# Antibody mutations against the RQC P-site tRNA stabilizing factor

Target, the RQC P-site tRNA stabilizing factor from Bacillota: MRVDKFLKVSRLIKRRTLAKEICDSGRVEVNGRVAKAGTEVNVGDTLVIRFGQRILTVRIDQIVEQIRKENVLELYTVLQDEKRRSSREDSDEEDEDDLDD

Starting antibody Fv, numbered sequentially along its heavy (H:) and light (L:) chains: VH: DVQLQESGPSLVKPSQTLSLTCSVTGDSISSNEWSWIRKFPGNRLEYMGYVIGDDSTDYNPSLKSRISITRDTSKNQYYLDLNSVTTEDTATYYCANNFDRYWGQGTLVTVSA VL: DIVLTQSPATLSVTPGNSVSLSCRASQSVTNSLHWYQQKSHESPRLLIKAASYLMSGIPSRFSGSGSGTDFTLSINSVETEDFGMYFCQQVTLSSITFGGGTKLEIK

Folding the sequences together gives this model.
Amino acid sequence: MRVDKFLKVSRLIKRRTLAKEICDSGRVEVNGRVAKAGTEVNVGDTLVIRFGQRILTVRIDQIVEQIRKENVLELYTVLQDEKRRSSREDSDEEDEDDLDD
Amino acid sequence: DVQLQESGPSLVKPSQTLSLTCSVTGDSISSNEWSWIRKFPGNRLEYMGYVIGDDSTDYNPSLKSRISITRDTSKNQYYLDLNSVTTEDTATYYCANNFDRYWGQGTLVTVSA
Amino acid sequence: DIVLTQSPATLSVTPGNSVSLSCRASQSVTNSLHWYQQKSHESPRLLIKAASYLMSGIPSRFSGSGSGTDFTLSINSVETEDFGMYFCQQVTLSSITFGGGTKLEIK
Repeated sequence: MRVDKFLKVSRLIKRRTLAKEICDSGRVEVNGRVAKAGTEVNVGDTLVIRFGQRILTVRIDQIVEQIRKENVLELYTVLQDEKRRSSREDSDEEDEDDLDD
Repeated sequence: DVQLQESGPSLVKPSQTLSLTCSVTGDSISSNEWSWIRKFPGNRLEYMGYVIGDDSTDYNPSLKSRISITRDTSKNQYYLDLNSVTTEDTATYYCANNFDRYWGQGTLVTVSA
Repeated sequence: DIVLTQSPATLSVTPGNSVSLSCRASQSVTNSLHWYQQKSHESPRLLIKAASYLMSGIPSRFSGSGSGTDFTLSINSVETEDFGMYFCQQVTLSSITFGGGTKLEIK
């Protein structure tokens, strides 16, 4: 599966167009290598996603073409999540507008 | 339903290689991950490692010099080889799938002279 | 290695009562803390993923909470089939480790 599609299906990146942009801007690594939107991913791969002040590292646990939004946590395990040290949290938890735009 | 079943010797001598088979039914092992976990006497669990669809592996660093996890997709089986065993390797060995969601029944392996 | 300390080691409860089981990590594991149940003569079963995600097929009386270093598994109105061992597991870049377990037994 393409990494940009995985990011969308898993809702790690909420918007389809943003997933492609983040990949093509060099903010996604697959197994330690900078990925493009079309980079193939498999179960067991490690993704590093640089999203603003947040660096999220996940292991892919499952690859499916479609999944219900309430089940997306079955697709990956968070290995590391580095956030800003400021006391102000991003409240952006994923208003997963997961349909189309 | 996916089912996993461990098989192999129940007794292994020190310094030998412990070799186990996991037989999988209800799904193909050609994709996804396939793990080995062991439970020592006294209820300690240890994650040993896994193999995935391109035969890539990830091993517990404490076992990395002694462990090999391989698969045979034509038999729908995957394997554990643990070299140079000691009595400290006595444990119940489990195979598992979907990153530890589905487990086999476990097989007790005793390492003794 | 990240050490997971589970407490109490044994928890005696009368069916129908509610309980909480603790897992404490020696360093932050973010939300990558998972809970397993193991009954006598059975293999472990995954109950909770990522601290609070209830796996499909697990009764809704089970719930998980916490992040960072302090985690809790809660069982509302314990049923007789719930007795057994409960293990926490962490998965991070450095390692995959399990806690020592909590035995849930009938009072």

All structures and binding changes here come from computer prediction, not laboratory measurement.

Trial 1. Q: What does H:F99->P/L:L93->I do to the starting template? H:F99 in CDR-H3 rests against target V43, G44, R59 and D61, and L:L93 in CDR-L3 against target T57, L79 and Q80. A: Predicted affinity is far lower, and the template stays. No reliable binding pose emerges. Losing the aromatic ring may remove useful packing, but the two mutations cannot be judged separately.

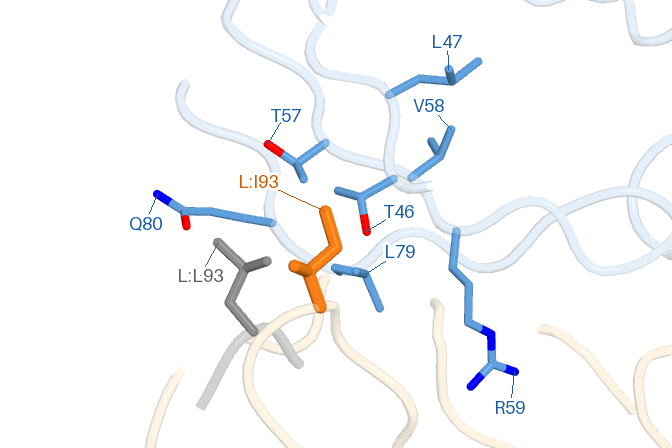
L:L93->I is overlaid on the template's pose near target T57, L79 and Q80, with the old side chain gray, the new one orange and the target blue. In every panel, a dashed line is a polar contact in that particular model; only those that persist from model to model count as bonds in the text.

Trial 2. Q: How does H:Y50->V/L:S32->D fare? H:Y50 in CDR-H2 grazes target R59, while L:S32 in CDR-L1 hydrogen-bonds to the backbone of target V78. A: Computed binding goes down sharply, and the pair is dropped. The antibody cannot be placed with confidence. Aspartate may be a poor substitute for a small, neutral hydroxyl beside the target backbone, though losing the tyrosine could also matter.

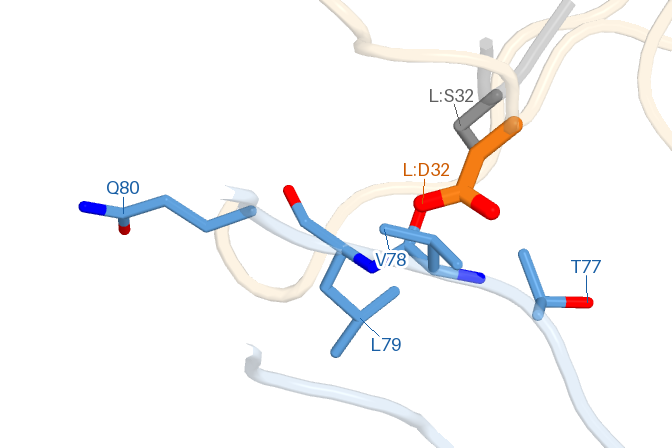
L:S32->D is overlaid on the template's pose beside target T77, V78, L79 and Q80.

Trial 3. Q: What follows from H:F99->K/L:S56->Y? H:F99 covers target V43, G44, R59 and D61, and L:S56 in CDR-L2 just reaches target E74. A: This variant is expected to be a much weaker binder and is set aside. Its pose is uncertain. Lysine might pair with target D61, but it would also bring a positive charge near target R59 and give up the ring's flat surface.

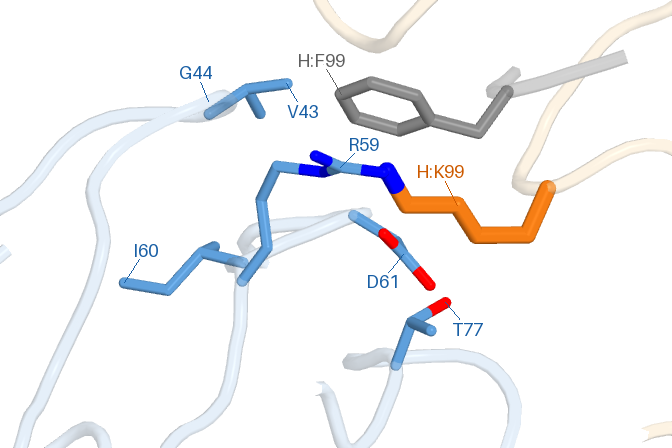
H:F99->K is shown with target V43, G44, R59 and D61.

Trial 4. Q: What about H:I52->Y/H:F99->G? H:I52 in CDR-H2 lies against target G44, part of the patch that H:F99 touches. A: The pair is expected to hurt greatly, so the template is unchanged. With no dependable pose, the cause is a guess: glycine may loosen the loop, or tyrosine may be too bulky beside target G44.

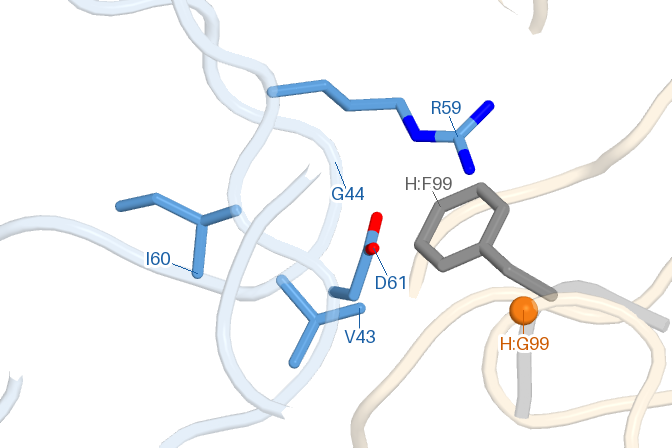
H:F99->G is overlaid on the template's pose near target V43, G44, R59 and D61.

Trial 5. Q: What happens with H:E33->L/H:F99->P? H:E33 in CDR-H1 brushes target V43, and H:F99 contacts target V43, G44, R59 and D61. A: Predicted affinity is higher, and this becomes the template. H:L33 packs against target R59, H:P99 makes no lasting contact, and framework residue L:K49 loses its hydrogen bond to the backbone of target E74. Leucine may take over the ring's packing while removing a negative charge near target D61. The same proline appears in trial 1, so its effect seems to depend on the accompanying mutation.

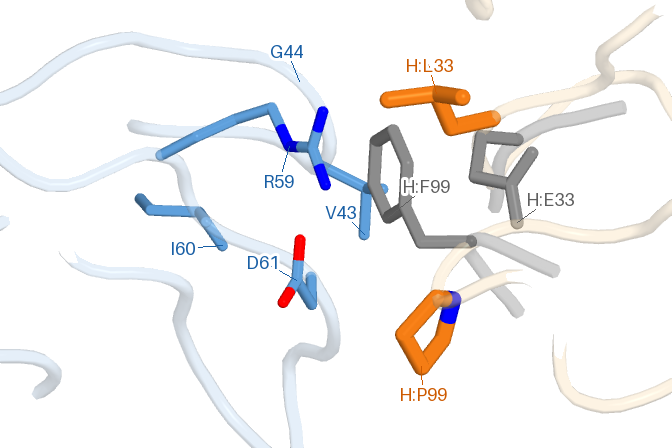
H:E33->L/H:F99->P is shown with target V43, G44, R59 and D61.

Trial 6. Q: How does L:V91->Y/L:T92->I in CDR-L3 affect binding? L:V91 sits against target T77, and L:T92 lightly touches target L79. A: It is expected to reduce affinity severely and is not kept. No trustworthy pose results. The space at target T77 may suit valine but not a large ring, although the loss of the threonine hydroxyl could contribute.

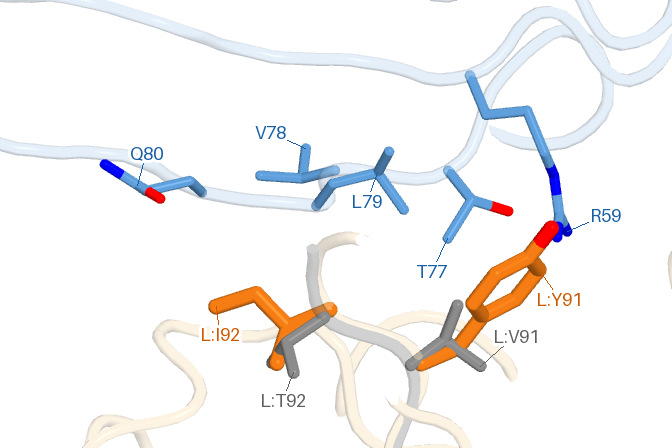
L:V91->Y/L:T92->I is overlaid on the template's pose near target R59, T77 and L79.

Trial 7. Q: What comes of H:P99->Y/L:Y53->T? H:P99 has no stable contact, whereas L:Y53 in CDR-L2 lies across target N71, L73 and E74, hydrogen-bonding to the first and last. A: Computed binding goes far down, and the template stands. The pose is unresolved. Threonine keeps a hydroxyl but probably lacks the reach and surface to engage this target helix, and tyrosine in CDR-H3 may add crowding.

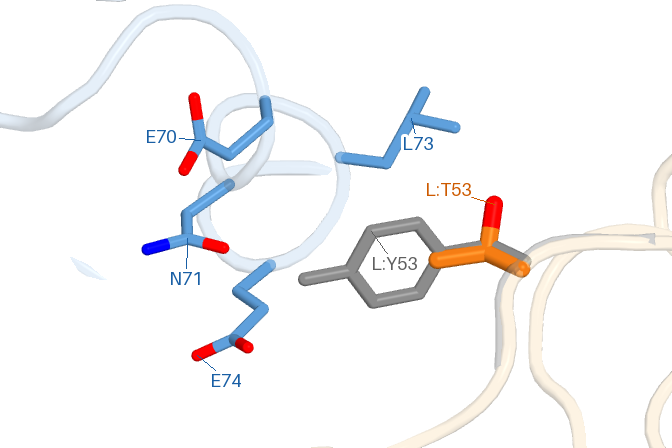
L:Y53->T is overlaid on the template's pose beside target E70, N71, L73 and E74.

Trial 8. Q: What is the effect of H:Y50->D/H:P99->T? H:Y50 only skims target R59, and H:P99 has no regular partner. A: Predicted affinity is much lower, and neither mutation is retained. H:T99 packs against target R59 and D61 and hydrogen-bonds to the latter, H:L33 gains target G44, and H:D50 holds no contact. The added contacts do not explain the loss. Together with trial 2, this suggests that H:Y50 may support the shape of the binding site.

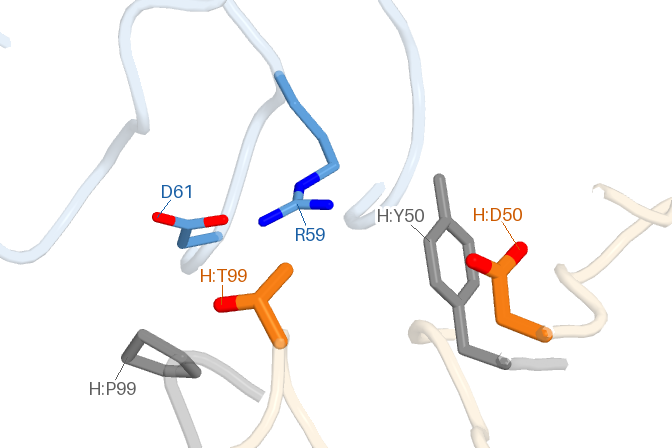
H:Y50->D/H:P99->T is shown with target R59 and D61.

Trial 9. Q: Where does L:Y53->E/L:L93->P lead? L:Y53 engages target N71, L73 and E74. L:L93 touches target T57 and L79 and shares a backbone hydrogen bond with the latter. A: A far weaker binder is expected, and the variant is discarded. No clear pose is found, but chemistry offers two likely causes: glutamate could repel target E74, and proline cannot donate a backbone hydrogen bond.

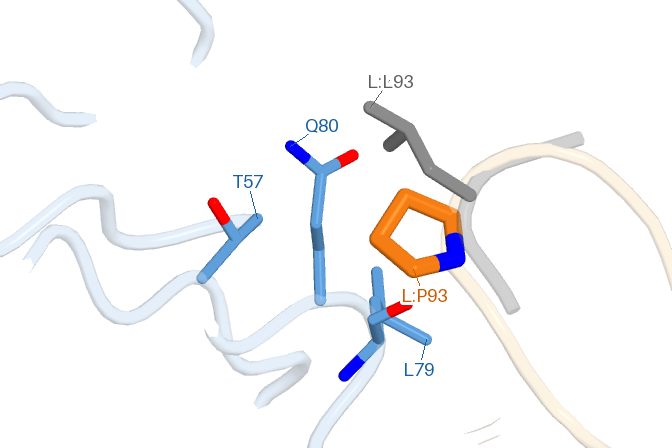
L:L93->P is overlaid on the template's pose near target T57, L79 and Q80.

Trial 10. Q: What does H:N32->G/L:S95->G change? H:N32 in CDR-H1 grazes target V43, and L:S95 in CDR-L3 has no persistent contact. A: The pair is expected to enhance affinity and joins the template. Contacts at both positions stay as they are and do not account for the gain. Glycine may let the loops settle more comfortably around H:L33 and L:L93.

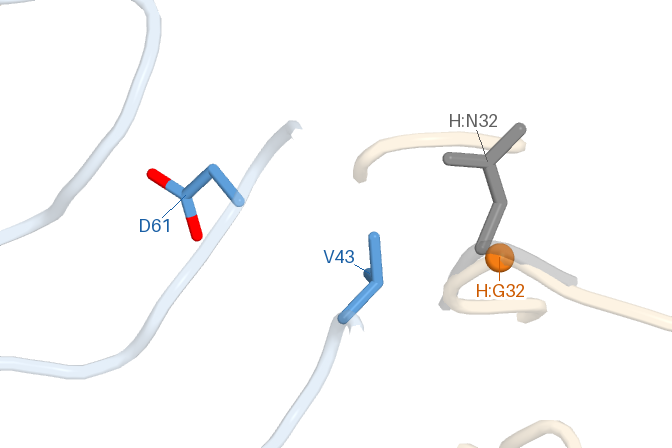
H:N32->G is shown with target V43 and D61.

Trial 11. Q: How does H:D54->S/H:S56->K turn out? Both positions are in CDR-H2, and neither consistently touches the target. A: Predicted affinity is about the same, so the template remains. H:S54 still has no partner, and H:K56 only brushes target N31, probably too lightly to matter.

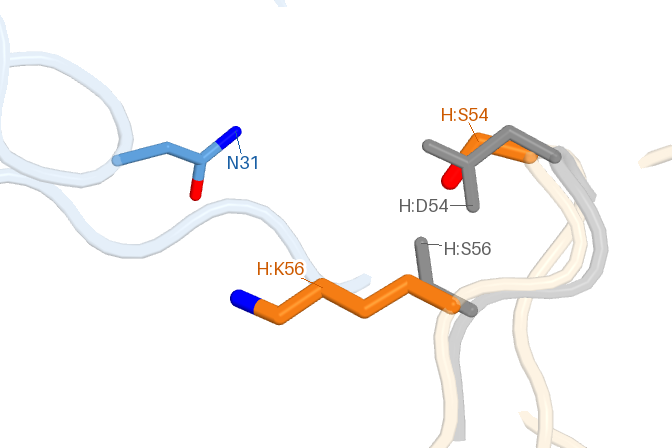
H:D54->S/H:S56->K is shown with target N31.

Trial 12. Q: What results from L:S32->T/L:L93->I? L:S32 hydrogen-bonds to the backbone of target V78. L:L93 has its backbone bond to target L79 and packs against that residue and target Q80. A: Computed binding goes down, and the pair is left behind. All these contacts survive, so they offer no explanation. Both new side chains branch close to the backbone, which may subtly strain the fit along the target strand.

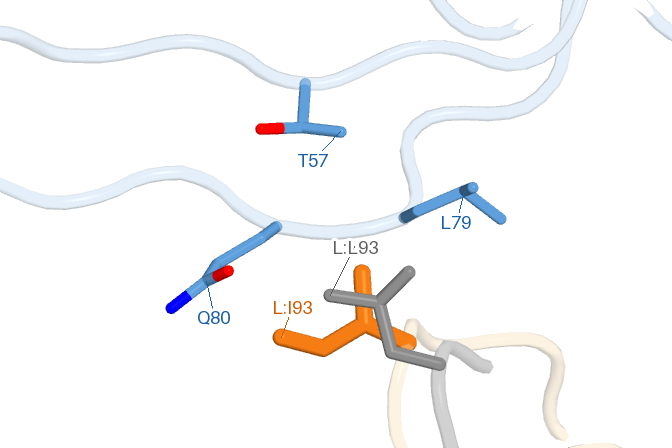
L:L93->I is shown with target T57, L79 and Q80.

Trial 13. Q: And H:I52->N/L:L93->I? H:I52 rests on target G44, and L:L93 on target L79 and Q80. A: These mutations are expected to hurt and are not adopted. H:N52 hardly reaches target G44, though H:L33 now packs there. L:I93 keeps the backbone bond and the contact with target Q80 but stops packing against target L79. Poorer nonpolar packing at either site is a plausible cause. Every variant carrying L:L93->I has lower predicted affinity, although none tests it alone.

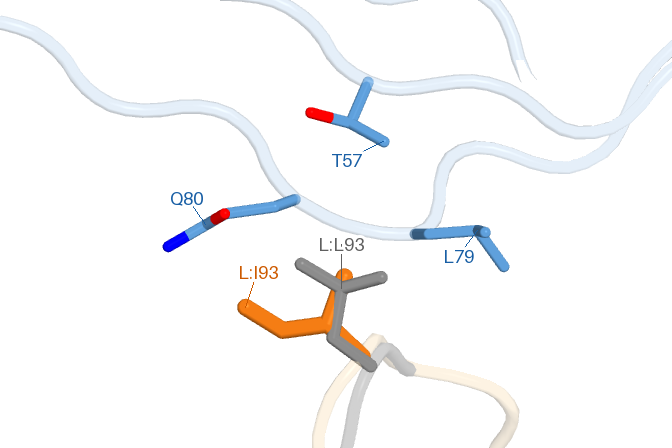
L:L93->I appears beside target T57, L79 and Q80.

Trial 14. Q: What does H:D54->S/H:D100->M bring? Neither aspartate, in CDR-H2 or CDR-H3, holds a contact with the target. A: The variant is expected to be a stronger binder and becomes the template. The new residues make no sustained contact either, so the reason is unclear. Shedding negative charge may ease the approach to target D61 and E74. Trial 11 includes H:D54->S without a gain, which points toward H:D100->M but does not isolate it.

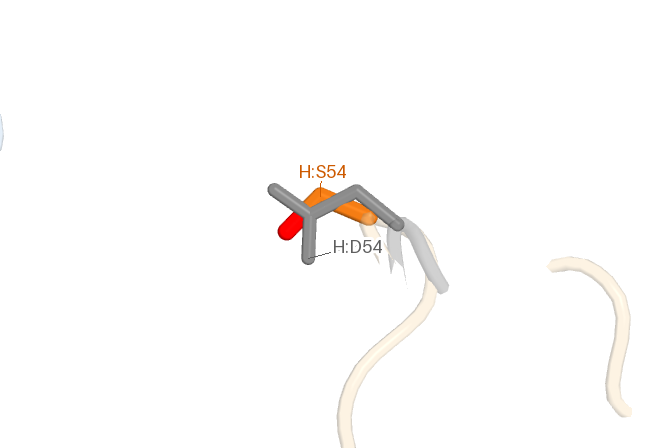
H:D54->S is shown, with no target residue near enough to draw.

Trial 15. Q: How does the template respond to L:L93->K/L:I96->D in CDR-L3? L:L93 contacts target T57, L79 and Q80, and L:I96 just touches target R59. A: Predicted affinity is lower, and the template holds. L:K93 keeps the backbone bond and the packing against target T57 and Q80, and adds a hydrogen bond to the latter, but no longer packs against target L79. L:D96 forms no stable contact, even with target R59. The new charges probably fail to repay the lost nonpolar surface.

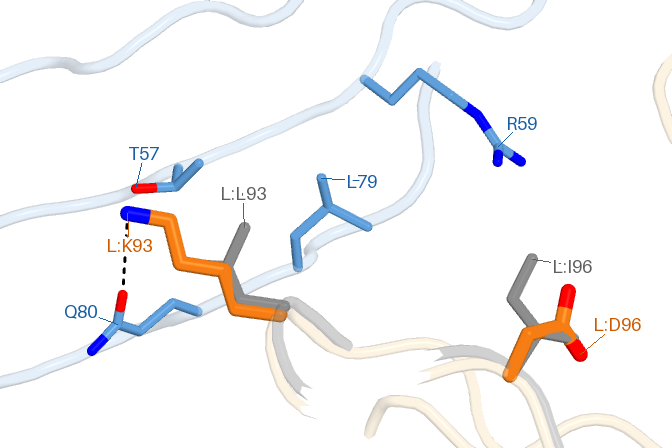
L:L93->K/L:I96->D is shown with target T57, R59, L79 and Q80.

The best design comes from trial 14 and carries H:N32->G/H:E33->L/H:D54->S/H:F99->P/H:D100->M/L:S95->G. Its predicted affinity is far higher than that of the start, and its interface is modelled with confidence.

Final sequence: VH: DVQLQESGPSLVKPSQTLSLTCSVTGDSISSGLWSWIRKFPGNRLEYMGYVIGSDSTDYNPSLKSRISITRDTSKNQYYLDLNSVTTEDTATYYCANNPMRYWGQGTLVTVSA VL: DIVLTQSPATLSVTPGNSVSLSCRASQSVTNSLHWYQQKSHESPRLLIKAASYLMSGIPSRFSGSGSGTDFTLSINSVETEDFGMYFCQQVTLSGITFGGGTKLEIK

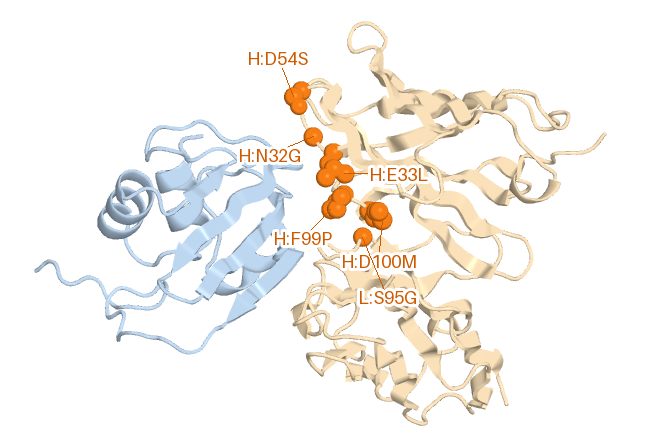
The whole final complex shows the target in pale blue and the antibody in pale orange, with side chains that differ from the start as orange spheres.

What does this target want from a binder? The predictions favor keeping the light chain's main contacts. Along the target strand, that means a small hydroxyl at L:S32 for the backbone of target V78, a compact nonpolar L:V91 against target T77, and leucine at L:L93, which packs against target T57, L79 and Q80 while making a backbone hydrogen bond. At the target helix, L:Y53 supplies a ring and hydrogen bonds. Positive side chains form salt bridges, H:R101 with target E74 and L:K49 with target D61, and L:K49 also bonds to the backbone of target L73, E74 and Y76.

On the heavy chain, the predictions favor nonpolar packing: H:L33 on target R59, H:I52 on target G44 and, in the final model, H:P99 on target D61. They also favor retaining H:Y50, with the paired glycines and fewer acidic residues in the surrounding loops. They disfavor variants that put new charges, extra bulk, branching near the backbone or proline at the light chain's contact positions. Because the mutations come in pairs, each preference at a single position remains an inference.